The target is a DUF2007 domain-containing protein from Bacteroidota.

Target sequence: MNFVQLRSYDNYISAHISMTMLQDAGINCHLKDEHIITLDPFLSPALGGMKLMVYPTQAERADRLLEQAESNRMD

Starting minibinder: SPIERLVKVLIELLEANKGNESAIKQIVSELLFFQKSPPGSPMIRRVIEKLLEKLSEKNPELAEKVKKIYEELKSQ

The two are predicted to dock like this:
Amino acid sequence: MNFVQLRSYDNYISAHISMTMLQDAGINCHLKDEHIITLDPFLSPALGGMKLMVYPTQAERADRLLEQAESNRMD
Amino acid sequence: SPIERLVKVLIELLEANKGNESAIKQIVSELLFFQKSPPGSPMIRRVIEKLLEKLSEKNPELAEKVKKIYEELKSQ
């Protein structure tokens, strides 16, 4: 199965919430490179962070959902 | 269920950080940010409800601390 990278996160909590939001909407996705299982939620992985991988056929819809959620952070 | 999986992750994080109020505040702040973001708002409300329910059964003292921080940050 060929997944594509949609986002990269350096915040463990944000990565998991974003993945959960997509999965709740019926989107097939998972986090890649989440091997840093520290109990410190503020650890920022130096080498690219956690990657949100989605099915290519769902990537456009997934991107729109995440953009809507992320727009409030910039304002 | 995606929601139940997230609740489990959050409980593990909160229990691991039960003596670190700054860490607990940051976890709750991320939940509140996504709660205010319309596509995630109903999902996050359910996550918080289930989180507090399950944490109360497992660690009531921590659950009350988390609830107080949630109410405090929500009012800001």

All structures and outcomes here are computed predictions, not measurements.

The first candidate carries P2V and P38Q, and is predicted to bind more weakly than the starting design, which remains the template. On the binder's first helix, Val2 keeps proline's contact with target Gln23 and adds Thr20, while Gln38, in a loop, reaches target Met21. The binder's Pro39, however, loses Gln68 and Ala69, so replacing its rigid neighbor may unsettle the loop.

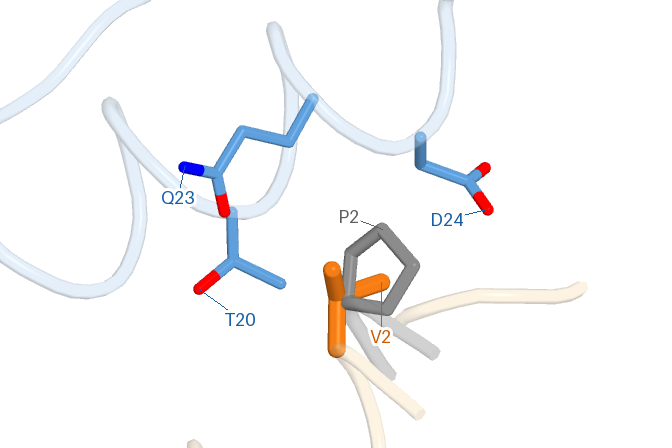
P2V near Thr20, Gln23 and Asp24, with the old side chain gray, the new one orange and target residues blue. Throughout, dashed lines are the polar contacts of just the one model drawn; only those that persist from model to model count as bonds in the text.

Next come L6R and M43L, and the predicted hold is far looser, with no reliable bound arrangement. In the template, Leu6 rests on target His16, Ile17 and Thr20, and Met43, on the third helix, covers target Thr20, Met21 and Asp24. Burying a charged arginine against that largely nonpolar patch is probably costly, though either substitution could be responsible.

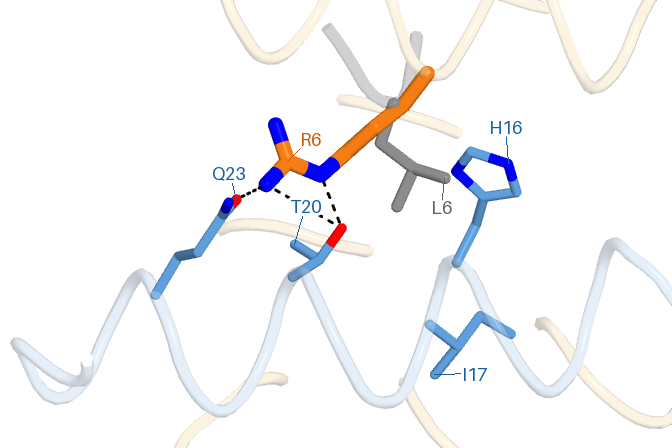
L6R near target His16, Ile17, Thr20 and Gln23.

For P39F with M43N, predicted binding is lower. Phe39 leaves target Gln68 and spreads across Met21, Leu22, Ala25, Leu65 and Ala69. Asn43 hydrogen-bonds to target Asp24 but gives up methionine's packing, a loss that the large ring may be unable to repay.

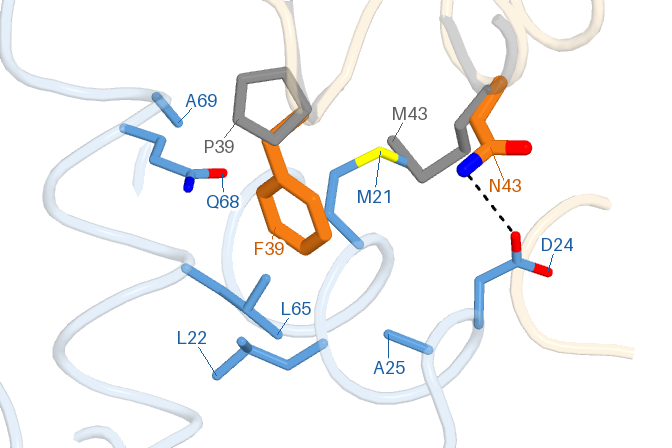
P39F and M43N near target Met21, Asp24, Leu65 and Ala69.

The candidate with F33S and P39T is expected to bind about as well as the template, which stays. On the second helix, Ser33 loses phenylalanine's contacts with target Asn72 and Arg73. Thr39 stays against target Ala69 and hydrogen-bonds to Gln68. Either both changes matter little or they offset each other.

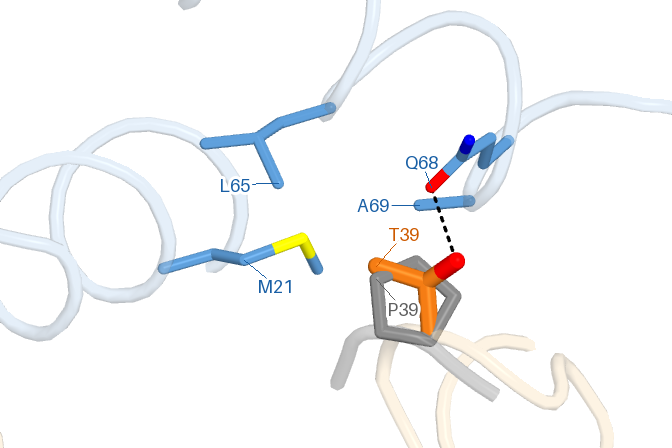
P39T near target Met21, Leu65, Gln68 and Ala69.

Together, E30Q and F33E are predicted to leave binding about the same. Neutral Gln30 keeps target Ile13 and a hydrogen bond to Ser14, but loses the bond to Asn11 and the salt bridge with Arg73. Glu33 finds no lasting partner, again suggesting that this template can spare the ring.

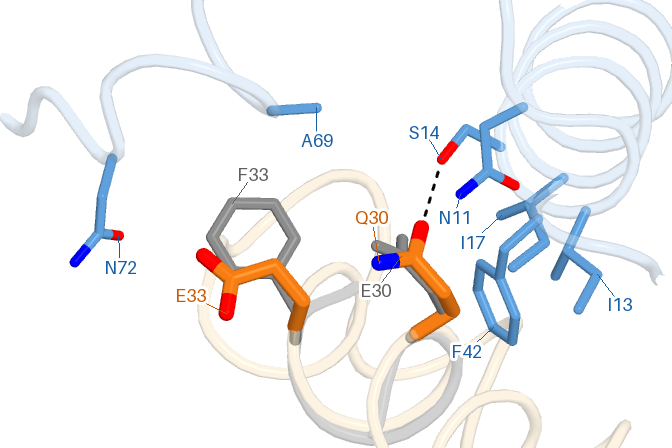
E30Q and F33E near target Asn11, Ile13, Ser14 and Asn72.

With R5Q and K36R, the modelled hold is neither tighter nor looser. The shorter Gln5 drops arginine's hydrogen bond to target Gln23. Arg36 only grazes target Asn72, where Lys36 makes a backbone hydrogen bond. Neither bond appears essential.

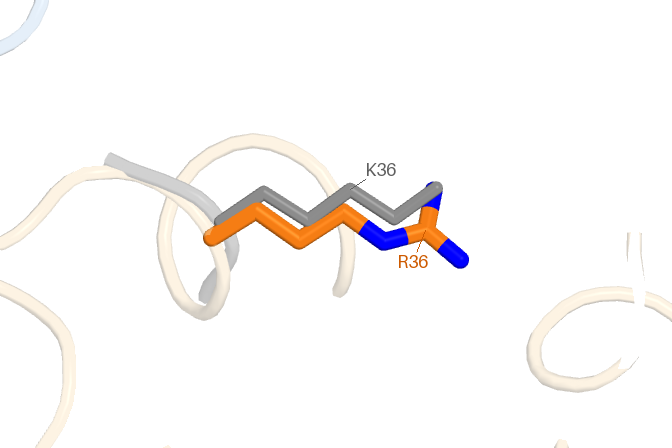
K36R, with no target residue close enough to be drawn.

For F34Y with P39V, predicted binding is higher, and this candidate becomes the template. Tyr34 keeps the ring on target Ile17, trading Ser14 for Met21, while Val39 lies against target Leu65 and Gln68. The binder's Ser37 shifts its hydrogen bond from the backbone of Ala69 to that of Gln68, and its Phe33 gains Glu70. The loop and adjoining helix may seat better, but the two substitutions cannot be credited separately.

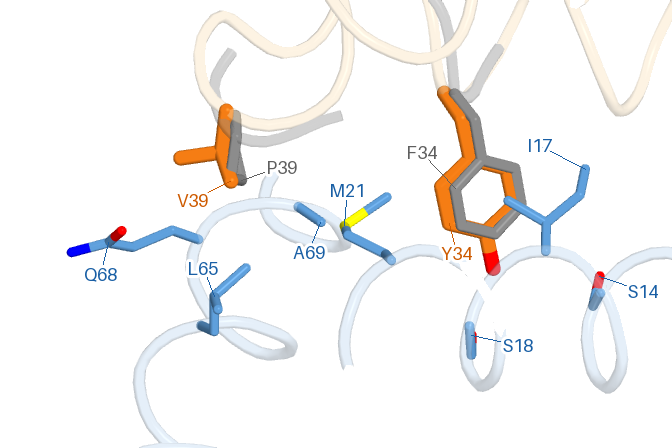
F34Y and P39V near target Ile17, Met21, Leu65 and Gln68.

The Q26M and F33V candidate is an equally effective binder in the predictions. Met26 adds target Pro41 to glutamine's contact with Phe42, while the smaller Val33 keeps Arg73 but loses Glu70 and Asn72. Packing gained at one end of the second helix may balance packing lost at the other.

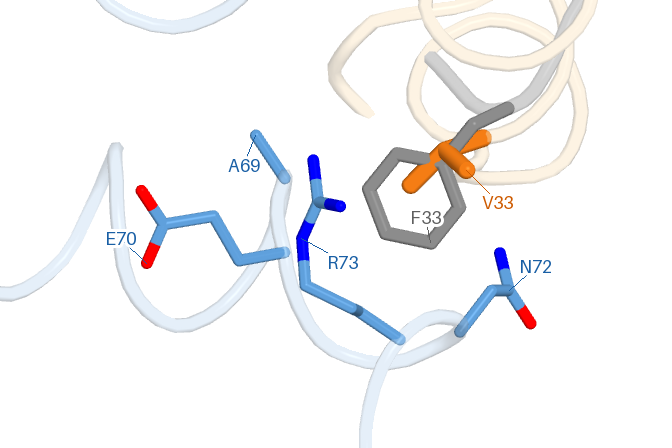
F33V near target Ala69, Glu70, Asn72 and Arg73.

Combining L6I and E30Q is predicted to weaken binding. Ile6 touches the same target residues as leucine, while Gln30 again forfeits the salt bridge with Arg73. Since E30Q was tolerated earlier alongside F33E, either its cost depends on context or isoleucine's branching fits less well.

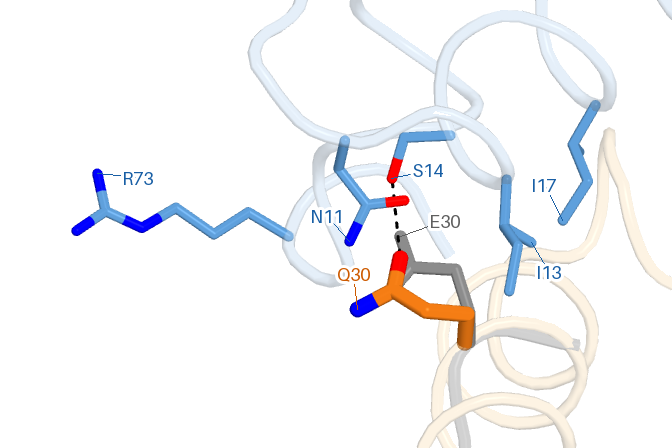
E30Q near target Asn11, Ile13, Ser14 and Arg73.

The next substitutions are I27V and G40A. The predicted hold tightens, and both are carried into the template. Val27 keeps target Ile13 and adds Phe42, which the binder's Leu13 now reaches too, although Val39 loses Leu65. Ala40, like glycine, only brushes target Met21. The smaller valine may let Phe42 nestle closer, and alanine may steady the third helix, but neither is tested alone.

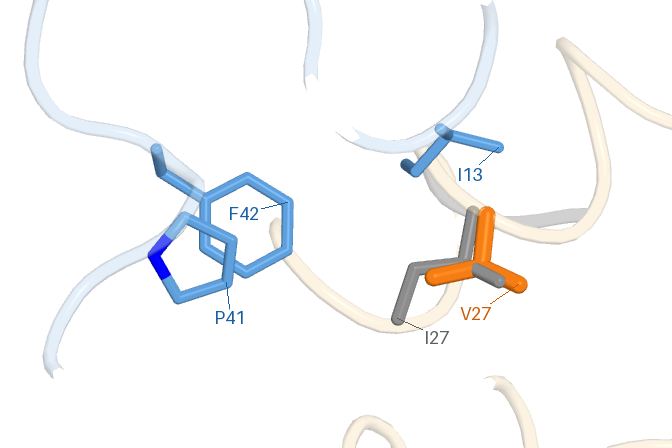
I27V near target Ile13, Pro41 and Phe42.

For I3V with K65R, computed binding is steady. Binder residue 3 skims target Thr20 and Asp24 as either isoleucine or valine. Position 65, on the fourth helix, keeps its positive charge and has no lasting target contact.

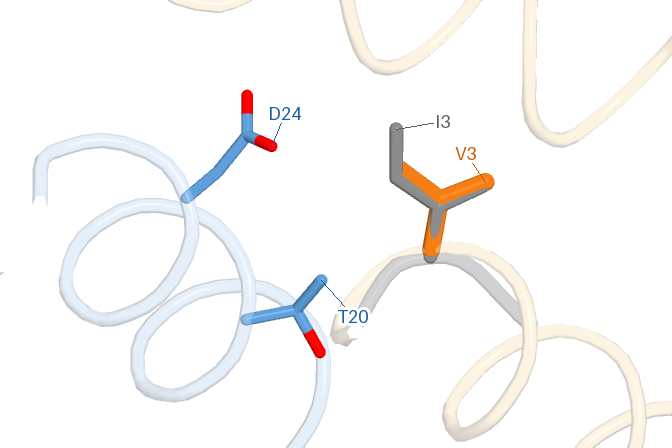
I3V near target Thr20 and Asp24.

Pairing I3V with I44V gives a binder predicted to match the template. Val3 stays marginal, and shortening binder residue 44 removes only a glancing contact with target Ile17.

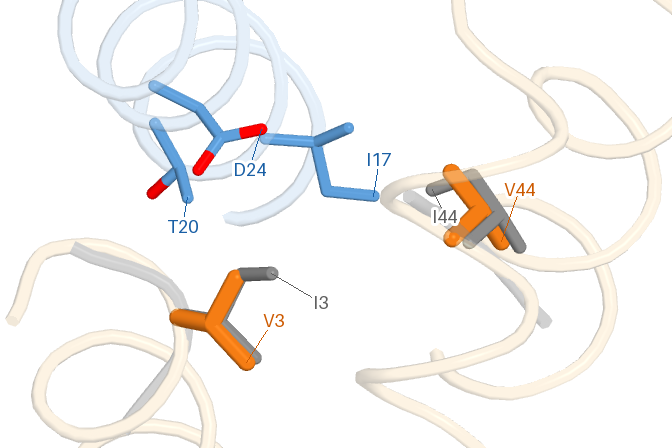
I3V and I44V near target Ile17, Thr20 and Asp24.

I3V with E49K is predicted to make little difference. Position 49, on the binder's third helix, engages the target with neither charge, which probably explains why the reversal is tolerated.

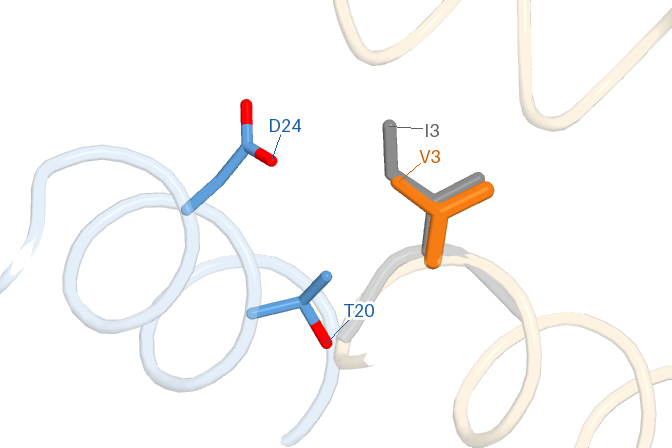
I3V beside target Thr20 and Asp24.

With I3V and S75A, the expected hold is again unchanged. Binder residue 75 sits near the chain's end and makes no persistent target contact, with or without its hydroxyl. The template keeps Ile3.

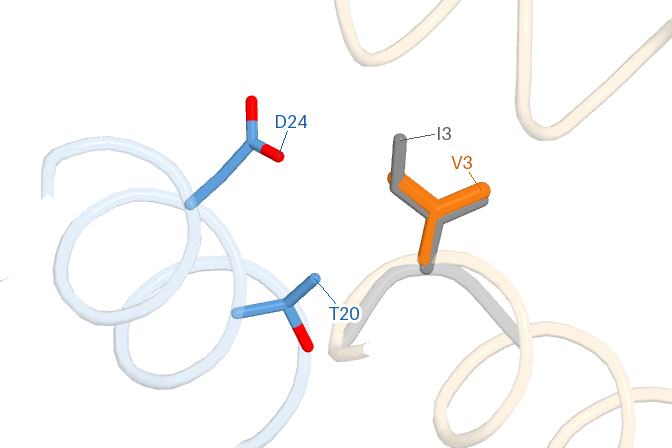
I3V with target Thr20 and Asp24.

For V39W with M43Y, predicted binding drops. Trp39 exchanges target Gln68 for Met21 and Leu65. Tyr43 keeps target Thr20 and Met21, adds Asp24 and hydrogen-bonds to Thr20. Yet the binder's Glu30 loses its salt bridge with Arg73, and its Leu13 loses Ile13. The bulky rings may gain local contact by displacing the rest of the binder.

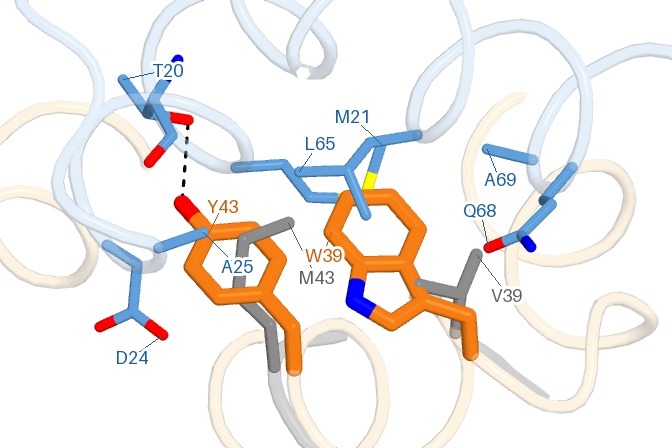
V39W and M43Y near target Thr20, Met21, Leu65 and Ala69.

The Q26D and S37A candidate is expected to bind as well as the template. Asp26 still rests on target Phe42. Ala37 stays on target Ala69 but, lacking a hydroxyl, cannot bond to the backbone of Gln68, a bond that seems dispensable here.

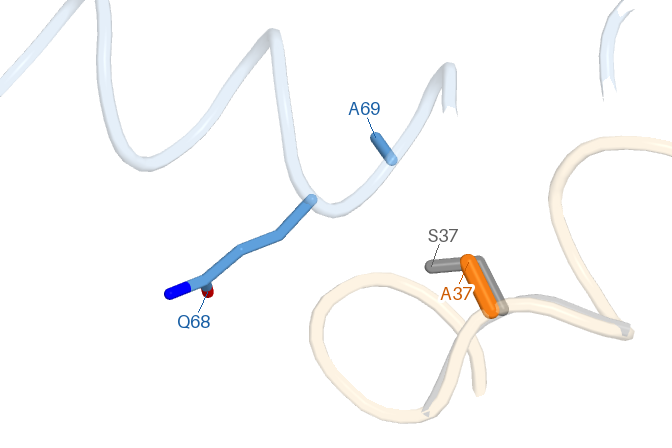
S37A near target Gln68 and Ala69.

Together, Y34F and M43A are predicted to weaken binding sharply. In this template, Tyr34 packs against target Ser14, Ile17 and Ala69 and hydrogen-bonds to Ser18. Phe34 loses that bond and the Ala69 contact. Ala43 is too short to cover target Thr20 and Met21. Both losses plausibly contribute, in unknown shares.

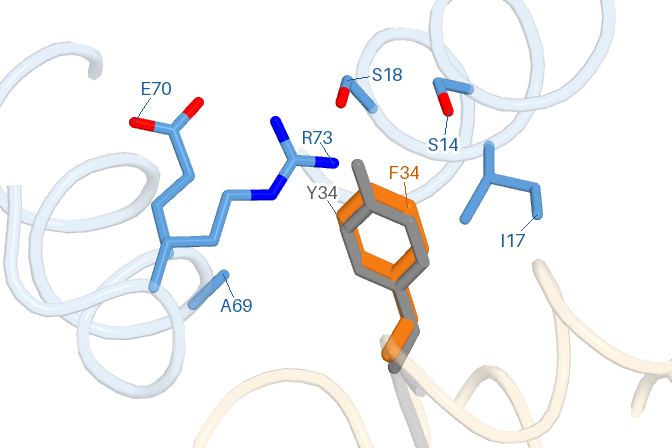
Y34F near target Ser14, Ile17, Ser18 and Ala69.

With L31A and F33L, the modelled hold is looser. Leu33 keeps target Arg73 but loses Glu70 and Asn72, and the binder's Ser37 loses its bond to Gln68. Similar losses were tolerated before, and binder residue 31 only skims target Ile17 in either form, so the contacts do not clearly explain the decline.

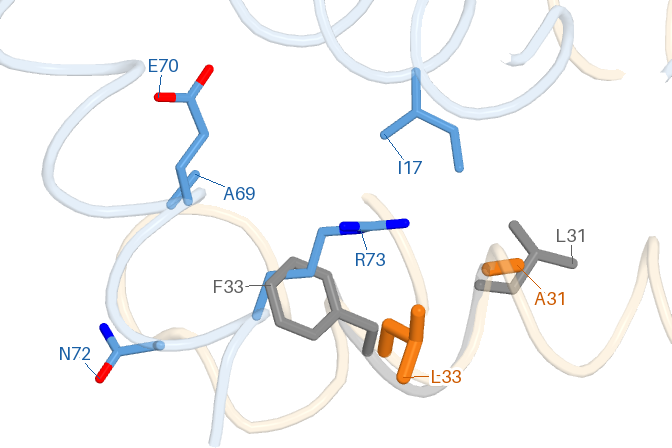
L31A and F33L near target Ile17, Glu70, Asn72 and Arg73.

The best design overall carries I27V, F34Y, P39V and G40A. It is predicted to bind far better than the starting design, with a confidently modelled interface.

Final sequence: SPIERLVKVLIELLEANKGNESAIKQVVSELLFYQKSPVASPMIRRVIEKLLEKLSEKNPELAEKVKKIYEELKSQ

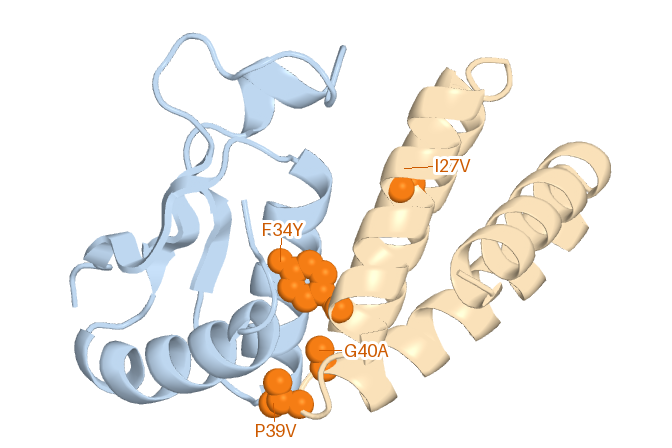
The final complex, with the target pale blue, the binder pale orange and side chains that differ from the start as orange spheres.

The predictions favor a binder that covers the target's helix from Tyr12 to Met21 with well-fitted nonpolar side chains. Leucine at binder position 6 covers His16, Ile17 and Thr20, while Val9 and Leu13 meet Tyr12. Flexible methionine at 43 lies over Thr20 and Met21, and every candidate replacing it fares worse, though always alongside another substitution. The binder's Leu13 and a compact valine at 27 pack against target Ile13 and Phe42.

Among the polar contacts, the predictions favor tyrosine at binder position 34, with its ring on Ile17 and its hydroxyl at Ser18. Glutamate at 30, pairing with Ser14 and Arg73, is the safer choice over glutamine. Position 39 suits a small side chain such as valine against Gln68 and Ala69, followed by alanine at 40. Binder positions 3, 26 and, less consistently, 33 allow some variety.

The changes to avoid, each seen only in a pair, are a positive charge at binder position 6, large aromatics at 39, and short or bulky replacements at 43. On this target, added local contacts can come with weaker predicted binding, so the fit of the whole interface is what to preserve.